# Fitting a minibinder to the aromatic face of a cold shock protein

Exposed aromatic rings bordered by charged loops pose an awkward problem: a binder has to cover a shallow, greasy surface without leaving the neighboring charges short of water or partners. That was the situation on this cold shock protein from Corynebacterium otitidis, a beta-ribbon protein of the CspA family.

Target sequence: MPRGKVKWYDADKGFGFASNPGFEDVYIGKQVLPEGVDELFPGQRVEFDFASGRRGPQALRLAVLDKPRTPHHKHSPEELNSMIEDVVRLLEGGVQSQLRNGRFPGRKEGEQVAEILRAIAAELDR

Starting minibinder, 83 residues: GGADEEKEDLLMGAMMRAASRHPEEFMAFMERARRVARRLGLGDIKFEDMVEALLSNPEFLDEMEELAEPFPEFKRAAEEVKQ

Here is the predicted structure of the unmutated complex.
Amino acid sequence: MPRGKVKWYDADKGFGFASNPGFEDVYIGKQVLPEGVDELFPGQRVEFDFASGRRGPQALRLAVLDKPRTPHHKHSPEELNSMIEDVVRLLEGGVQSQLRNGRFPGRKEGEQVAEILRAIAAELDR
Amino acid sequence: GGADEEKEDLLMGAMMRAASRHPEEFMAFMERARRVARRLGLGDIKFEDMVEALLSNPEFLDEMEELAEPFPEFKRAAEEVKQ
């Protein structure tokens, strides 16, 4: 299957184009985006099948080879470090103490810690 | 196929090549097309319906041809389908 890079994609209008090295650019319609993909970004590597007709090459299938990177962090390094300090305190001071005594933390305590952990993980996994 | 299908393919091909080669200018052109369509009472027209709308509405096609100076291939296609 041919491979190229996204030239551009407009999520509001639902179409864009990918390069096909040595050949015409390939139209990407909204209908060929993989499940869970609502946008494509310039430079993303893609793999596709296409049909050529009088209207030009149009993608029949598309797979994204690269995950998009977010353009910026939601938190400064100082804010992220503060979040980490907070969760370490909650883990050491509450959760681990209870686990050492053979008990799980209560639901509200667990939900609070889990929410902070998810936010930290999302920021680090960029 | 038929003459109507050939006209659709001609306009669609010209639009796809313009979008591929000049994306920022083409997006501006599409936004102008949407404003023209609303003024003419055609409502909001999606990209996939644009060619049918142009072929079905001669005033819309005429106005878009006038705005198509950055896209000589589209302008030629528009002139050709009016014949």
């Amino acid at each position: 299957m041919p491979r190229g890079k996204v030239k551009w994609y407009d999520a509001d209008k639902g179409f864009g184009f990918a390069s096909n090295p040595g050949f015409e650019d390939v139209y990407i319609g909204k209908q060929v985006l993989p499940e869970g993909v609502d946008e494509l970004f310039p430079g993303q590597r893609v793999e596709f099948d296409f049909a050529s007709g009088r209207r030009g090459p149009q993608a029949l299938r598309l797979a994204v080879l690269d995950k998009p990177r977010t353009p910026h962090h939601k938190h400064s390094p100082e804010e992220l470090n503060s979040m980490i300090e907070d969760v370490v305190r909650l883990l050491e001071g509450g959760v681990q103490s209870q686990l050492r005594n053979g008990r799980f933390p209560g639901r509200k305590e667990g939900e609070q810690v889990a929410e902070i952990l998810r936010a930290i993980a999302a920021e680090l996994d960029r | 196929g038929g003459a109507d299908e050939e006209k659709e393919d001609l306009l669609m091909g010209a639009m796809m090549r313009a979008a591929s080669r000049h994306p920022e200018e083409f997006m501006a052109f599409m936004e102008r097309a949407r404003r023209v369509a609303r003024r003419l009472g055609l409502g909001d027209i999606k990209f996939e319906d644009m060619v049918e709308a142009l072929l079905s509405n001669p005033e819309f096609l005429d106005e878009m041809e006038e705005l198509a100076e950055p896209f000589p291939e589209f302008k030629r296609a528009a002139e050709e389908v009016k014949q």

The target's strands presented Trp8, Phe15, Phe17 and Tyr27, while its loops carried Asp12, Lys13, Asp25, Arg54 and Arg55. A script made each trial's edits on the best design so far, called the reference. All structures and binding effects described here were inferred by computation, and none was measured.

## 1. Glutamate 5 to lysine and phenylalanine 26 to asparagine

These edits reversed a charge in the binder's first helix and removed a ring from its second. The starting design could not be placed reliably on the target, so neither old residue had assignable contacts. Given both edits, the binder was predicted to bind worse, and they were dropped. The variant had no reliable placement either, leaving the loss unexplained.

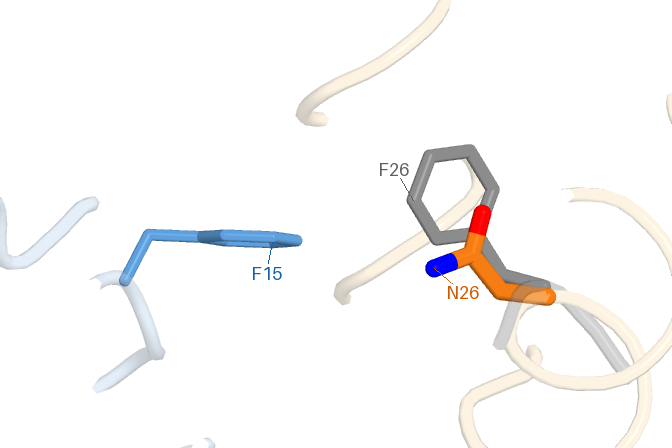
Phenylalanine 26 to asparagine beside target Phe15, with the old side chain gray, the new one orange and the target blue. Each close-up shows one of several predicted models, with close polar atoms joined by dashes; the text counts only contacts that most of the models share.

## 2. Serine 20 to arginine

Binder Ser20 lay in the first helix, its contacts likewise unknown. In the calculations, arginine appeared to boost binding, and this variant became the reference. The complex now had a credible arrangement, with Arg20 lying against target Phe17 and Asp25 and hydrogen bonding to the Asp25 backbone. A long cation suits a ring beside an acid, and probably supplied an anchor beyond serine's reach.

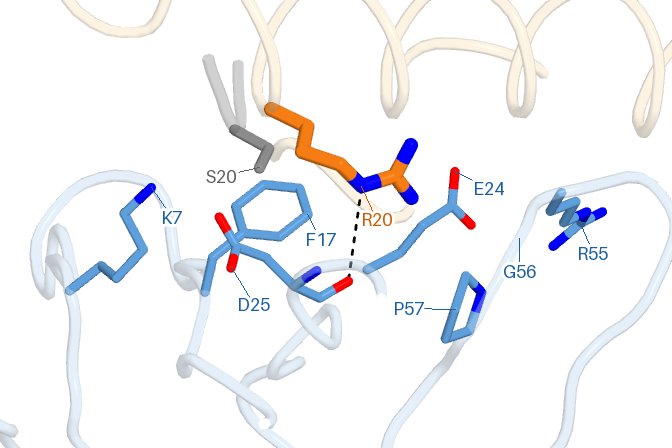
Serine 20 to arginine, with target Phe17, Glu24, Asp25 and Pro57.

## 3. Lysine 46 to glutamine

Binder Lys46, in the loop before the third helix, hydrogen bonded to the backbone of target Asp12. The takeaway for glutamine was that predicted binding improved, and the edit was kept. Gln46 made the same bond, so the contacts did not explain the gain. Shedding a positive charge near target Lys13 and Lys30 may have helped.

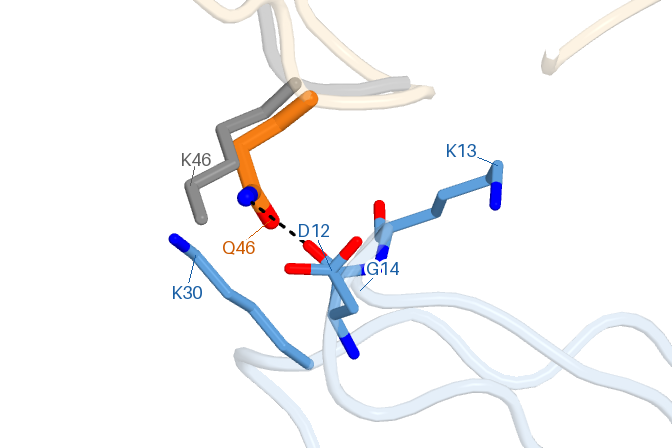
Lysine 46 to glutamine, with target Asp12, Lys13 and Lys30.

## 4. Methionine 12 to glutamine

Met12, in the binder's first helix, rested against target Arg55. Glutamine was strongly unfavorable for modelled binding and was discarded. The binder no longer settled convincingly on the target. Since the two side chains are similar in length, the likelier cause was polarity: a thioether can lie along an arginine without the cost of stripping water from an amide.

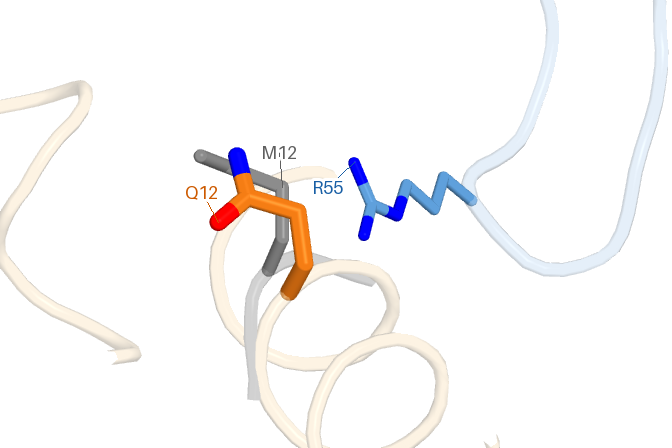
Methionine 12 to glutamine, with target Arg55.

## 5. Glutamate 48 to threonine

Glu48, in the binder's third helix, only grazed target Gly14, Tyr27, Lys30 and Gln31. Carrying threonine, the binder was impaired in predicted binding, and the reference stood. Thr48 made no persistent contact. It may have lacked the reach and charge to engage this polar edge, and its branched side chain is also less comfortable in a helix.

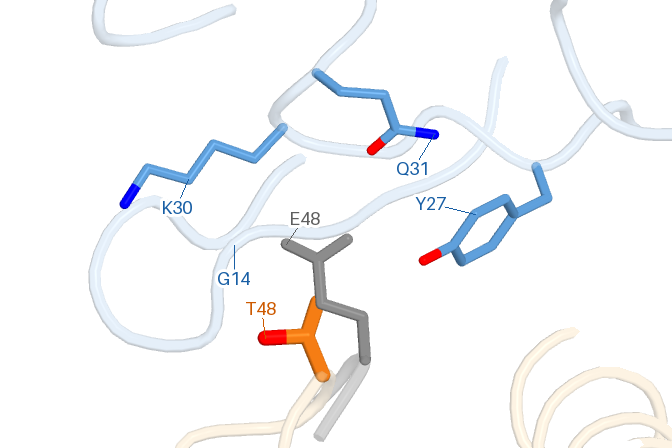
Glutamate 48 to threonine, with target Gly14, Tyr27, Lys30 and Gln31.

## 6. Methionine 16 to phenylalanine

From the first helix, binder Met16 reached target Tyr27, Arg55 and Gln58. The phenylalanine variant's affinity was estimated to be far lower than the reference's, so methionine stayed. No trustworthy complex emerged. Presumably a rigid ring could not fit where a flexible chain had, despite the aromatic neighbors.

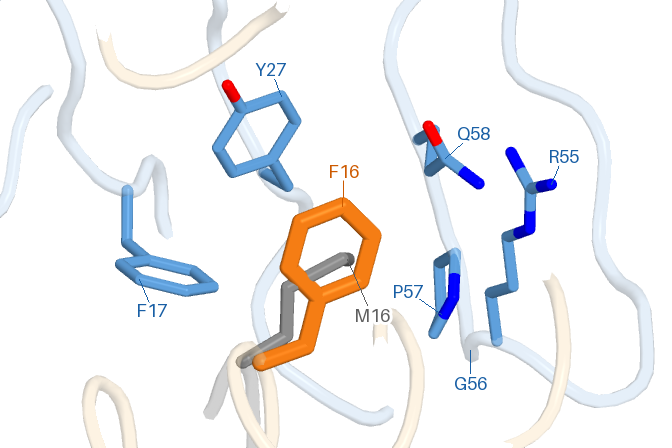
Methionine 16 to phenylalanine, with target Phe17, Tyr27, Arg55 and Gln58.

## 7. Methionine 16 to isoleucine and glutamate 31 to aspartate

Binder Met16 still touched target Tyr27, Arg55 and Gln58. Binder Glu31, in the second helix, lay against target Lys13 and formed a salt bridge with it, but also sat near the like charge of Asp12. With both edits, the binder was expected to bind better, and both were carried forward.

Ile16 packed against target Phe17 and Tyr27, while Asp31 kept the salt bridge without the close approach to Asp12. Elsewhere, binder Ala19 met target Phe15, and binder Glu48 hydrogen bonded to target Gln31. Better coverage of the rings, reduced repulsion or both could have accounted for the gain.

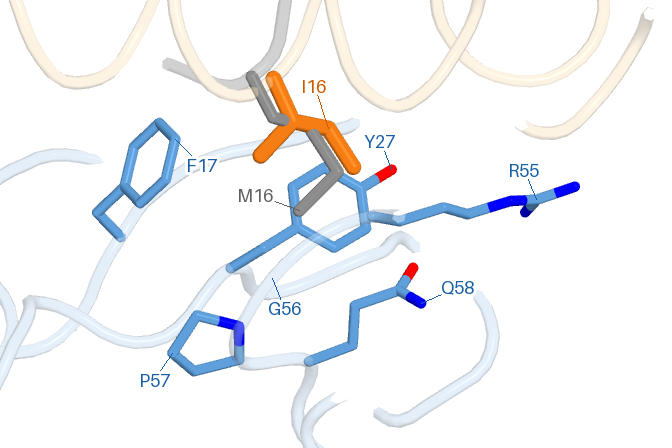
Methionine 16 to isoleucine, with target Phe17, Tyr27, Arg55 and Gln58.

## 8. Glutamate 48 to leucine

By now binder Glu48 leaned on target Tyr27 and hydrogen bonded to both Tyr27 and Gln31. In the modelling, leucine appeared to compromise binding severely, and it was rejected. The binder's position became uncertain. Taken with the threonine result, this suggested that the edge preferred a long polar side chain, whose hydrogen bonds leucine could not replace.

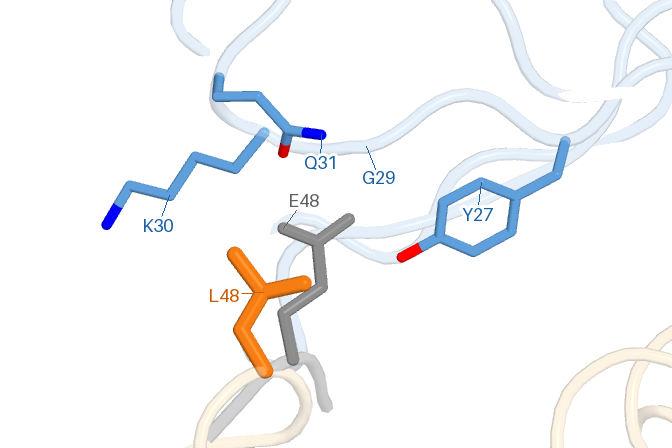
Glutamate 48 to leucine, with target Tyr27, Lys30 and Gln31.

## 9. Glutamine 46 to serine

In the current reference, binder Gln46 touched target Lys13 and hydrogen bonded to Lys30 and the Asp12 backbone. The upshot for serine was that computed binding deteriorated, so glutamine remained. Ser46 held no lasting contact with the target. Although polar, it was probably too short to span a gap that lysine and glutamine had both crossed.

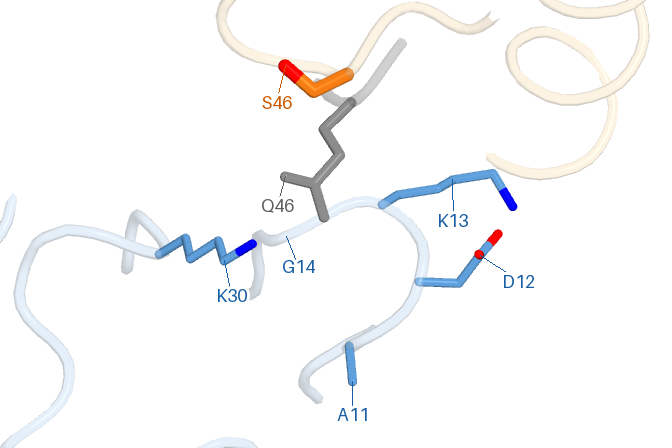
Glutamine 46 to serine, with target Asp12, Lys13 and Lys30.

## 10. Alanine 19 to tryptophan

The methyl group of Ala19, in the binder's first helix, sat against target Phe15 and Phe17. Tryptophan was highly unfavorable for predicted binding and was not kept. The variant found no dependable docking arrangement. Where alanine already touched the target, an indole most likely had no room and forced the helix away.

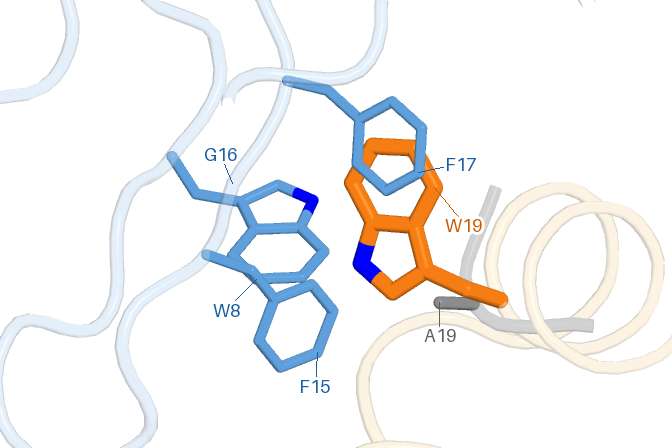
Alanine 19 to tryptophan, with the variant laid onto the earlier design's pose near target Trp8, Phe15 and Phe17.

## 11. Glutamate 8 to lysine

Binder Glu8, early in the first helix, made only glancing contact with target Arg55. With lysine there, the binder was predicted to be weaker than the reference, which was retained. Lys8 also just brushed Arg55. Binder Asp9 gained contact with target Arg54, while binder Glu48 lost its bond to target Gln31. A positive charge beside the arginine-bearing loop plausibly cost binding even without close packing.

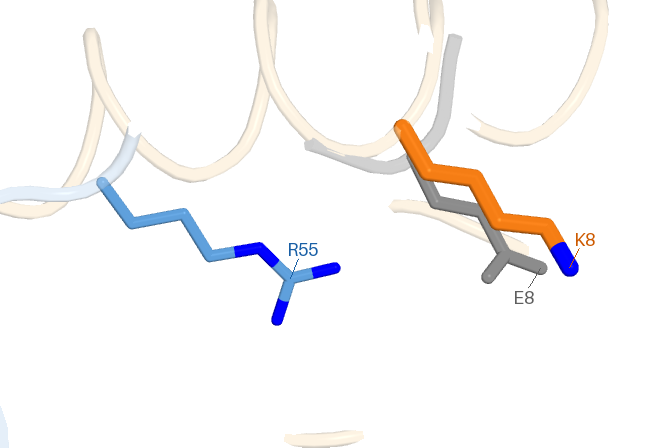
Glutamate 8 to lysine, with target Arg55.

## 12. Arginine 34 to isoleucine

Arg34, in the binder's second helix, formed a salt bridge with target Asp12 but also pressed against the positively charged Lys13. The isoleucine variant's affinity was estimated to be higher, and it became the reference.

Ile34 kept the packing against target Lys13. Binder Asp9 picked up target Arg54, and the bond from binder Glu48 to target Gln31 disappeared. Apparently, supporting the lysine's hydrocarbon stem without repelling its tip was worth more than the salt bridge.

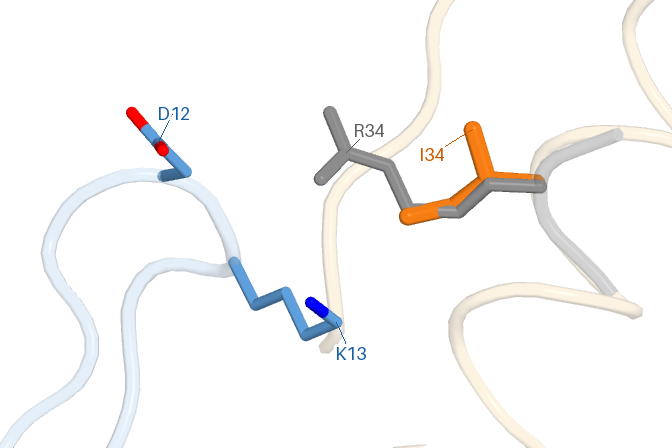
Arginine 34 to isoleucine, with target Asp12 and Lys13.

## 13. Phenylalanine 26 to leucine

Binder Phe26, in the second helix, lay against target Phe15. Given leucine, the binder was expected to bind worse, and the ring stayed. Leu26 still touched Phe15, and binder Glu48 gained packing and a hydrogen bond with target Tyr27, so the contacts alone did not explain the decline. The smaller side chain perhaps covered Phe15 less fully or supported the binder's core less well.

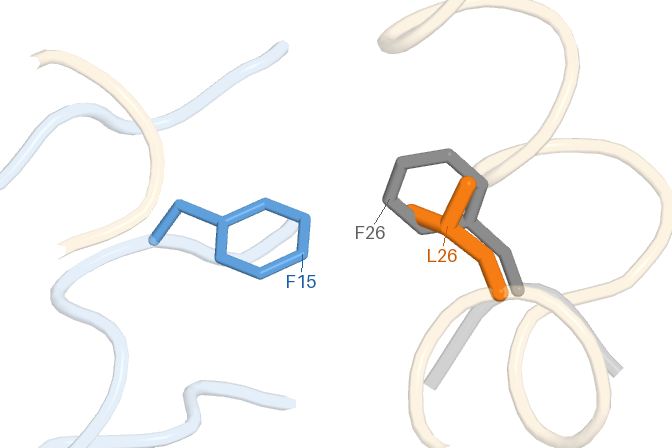
Phenylalanine 26 to leucine, with target Phe15.

## 14. Methionine 27 to phenylalanine

Met27, also in the binder's second helix, nestled among target Trp8, Asp10, Lys13 and Phe15. According to the predictions, phenylalanine appeared to damage binding badly, and it was set aside. The binder could no longer be positioned with confidence. This irregular niche probably needed a side chain able to bend into it.

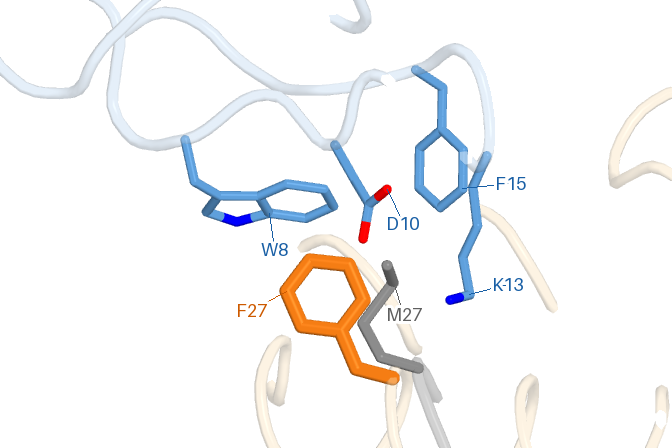
Methionine 27 to phenylalanine, with target Trp8, Asp10, Lys13 and Phe15.

## 15. Methionine 27 to lysine

This edit put a flexible, charged chain where binder Met27 met target Trp8, Asp10, Lys13 and Phe15. The verdict was that modelled binding deteriorated sharply, and methionine again remained. Lys27 touched only Trp8, and binder Ala19 lost contact with target Phe15. Flexibility alone was evidently insufficient, probably because a charge was costly to bury beside target Lys13.

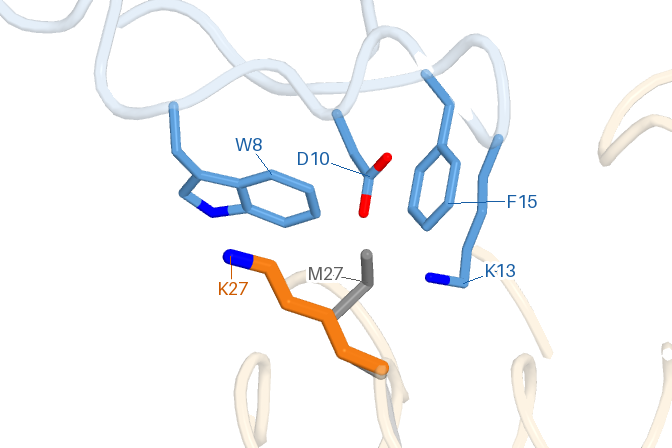
Methionine 27 to lysine, with target Trp8, Asp10, Lys13 and Phe15.

## 16. Arginine 17 to tyrosine and proline 23 to alanine

Binder Arg17, in the first helix, hydrogen bonded to the backbone of target Arg54, and binder Pro23, in the second, rested on target Trp8. The pair of edits was unfavorable for computed binding, and neither was kept.

Tyr17 found no stable partner, whereas Ala23 still touched Trp8. Binder Asp9 lost target Arg54, although binder Gln46 and Glu48 gained hydrogen bonds to the target's Ala11 backbone and Tyr27, respectively. A looser hold on the arginine loop was a plausible cause, but the edits were not tested separately.

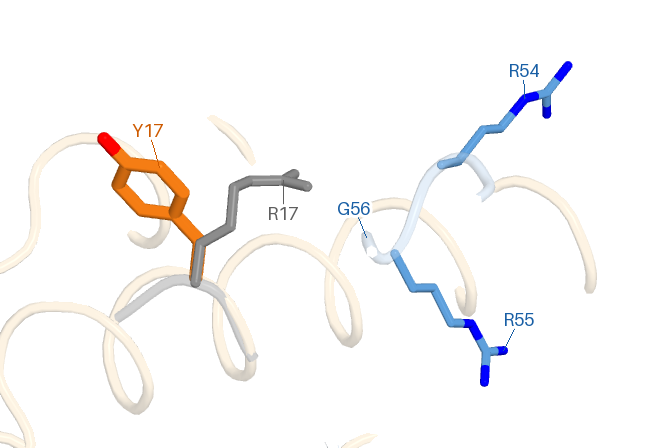
Arginine 17 to tyrosine, with target Arg54, Arg55 and Gly56.

## 17. Isoleucine 16 to leucine

Binder Ile16 contacted target Phe17, Tyr27 and Gln58. Carrying the isomer leucine, the binder was greatly impaired in predicted binding, and the reference held.

Leu16 kept Phe17 and Tyr27 but lost Gln58. Binder Arg20 gained contacts with target Glu24 and the Pro57 backbone, while binder Ala19 left target Phe15 and binder Gln46 left target Asp12 and Lys13. Moving the branch point seemed to shift how the whole binder sat.

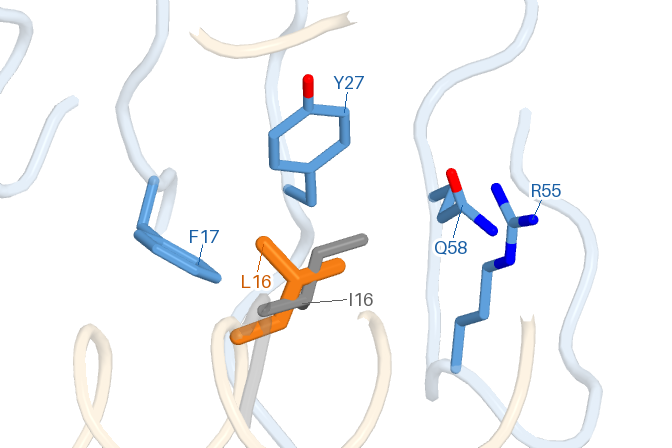
Isoleucine 16 to leucine, with target Phe17, Tyr27, Arg55 and Gln58.

## 18. Isoleucine 16 to methionine and phenylalanine 47 to methionine

Binder Ile16 again started against target Phe17, Tyr27 and Gln58. Binder Phe47, in the third helix, covered target Phe15 and Tyr27 and shared a backbone hydrogen bond with Lys13. The double variant's affinity was estimated to be close to that of the reference, which stayed in place.

Met47 preserved the phenylalanine's contacts, Met16 touched target Tyr27 and Arg55, and binder Met12 also reached Tyr27. Binder Gln46 added a bond to the target's Ala11 backbone. Both methionines may have adapted to the available space, though opposing effects could also have cancelled.

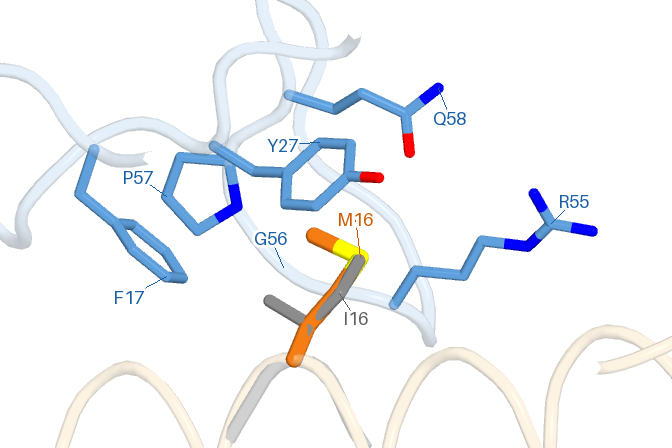
Isoleucine 16 to methionine, with the old binder laid onto the new pose near target Phe17, Tyr27, Arg55 and Gln58.

## What this target wants from a binder

The best design came from trial 12, and its predicted binding was far better than the start's, with a confidently modelled interface. It carried serine 20 to arginine, lysine 46 to glutamine, methionine 16 to isoleucine, glutamate 31 to aspartate and arginine 34 to isoleucine.

Final sequence: GGADEEKEDLLMGAMIRAARRHPEEFMAFMDRAIRVARRLGLGDIQFEDMVEALLSNPEFLDEMEELAEPFPEFKRAAEEVKQ

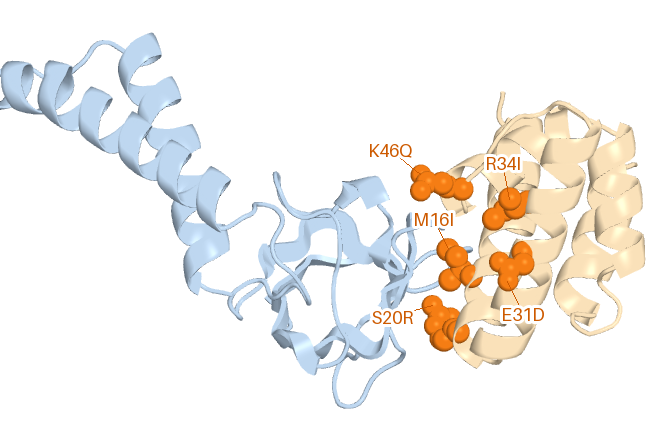
The final complex, with the target pale blue, the binder pale orange and side chains that differ from the start as orange spheres.

Over the target's rings, the predictions favored closely fitted nonpolar side chains on the binder: a small alanine at 19, a pliable methionine at 27, phenylalanine at 26, and isoleucine or methionine at 16. Binder Pro23 and Phe47 completed the cover, with methionine tolerated at 47 in a paired edit.

Around the rim, they favored binder Arg20 against target Phe17 and Asp25, and a neutral hydrogen bond donor with glutamine's reach at binder position 46. Target Lys13 was best served by nonpolar packing from binder Met30 and Ile34, with Asp31 pairing its charge. Binder Asp9, Met12 and Arg17 held the target's arginine loop. Glutamates were preferred at binder positions 8 and 48, even though their contacts were faint or variable.

The predictions argued against large rings at binder positions 16, 19 and 27, leucine at 16 or 48, and shorter side chains at 46 or 48. They also disfavored polar replacements for binder Met12 and Met27, and positive charges placed beside target Lys13 or Arg55.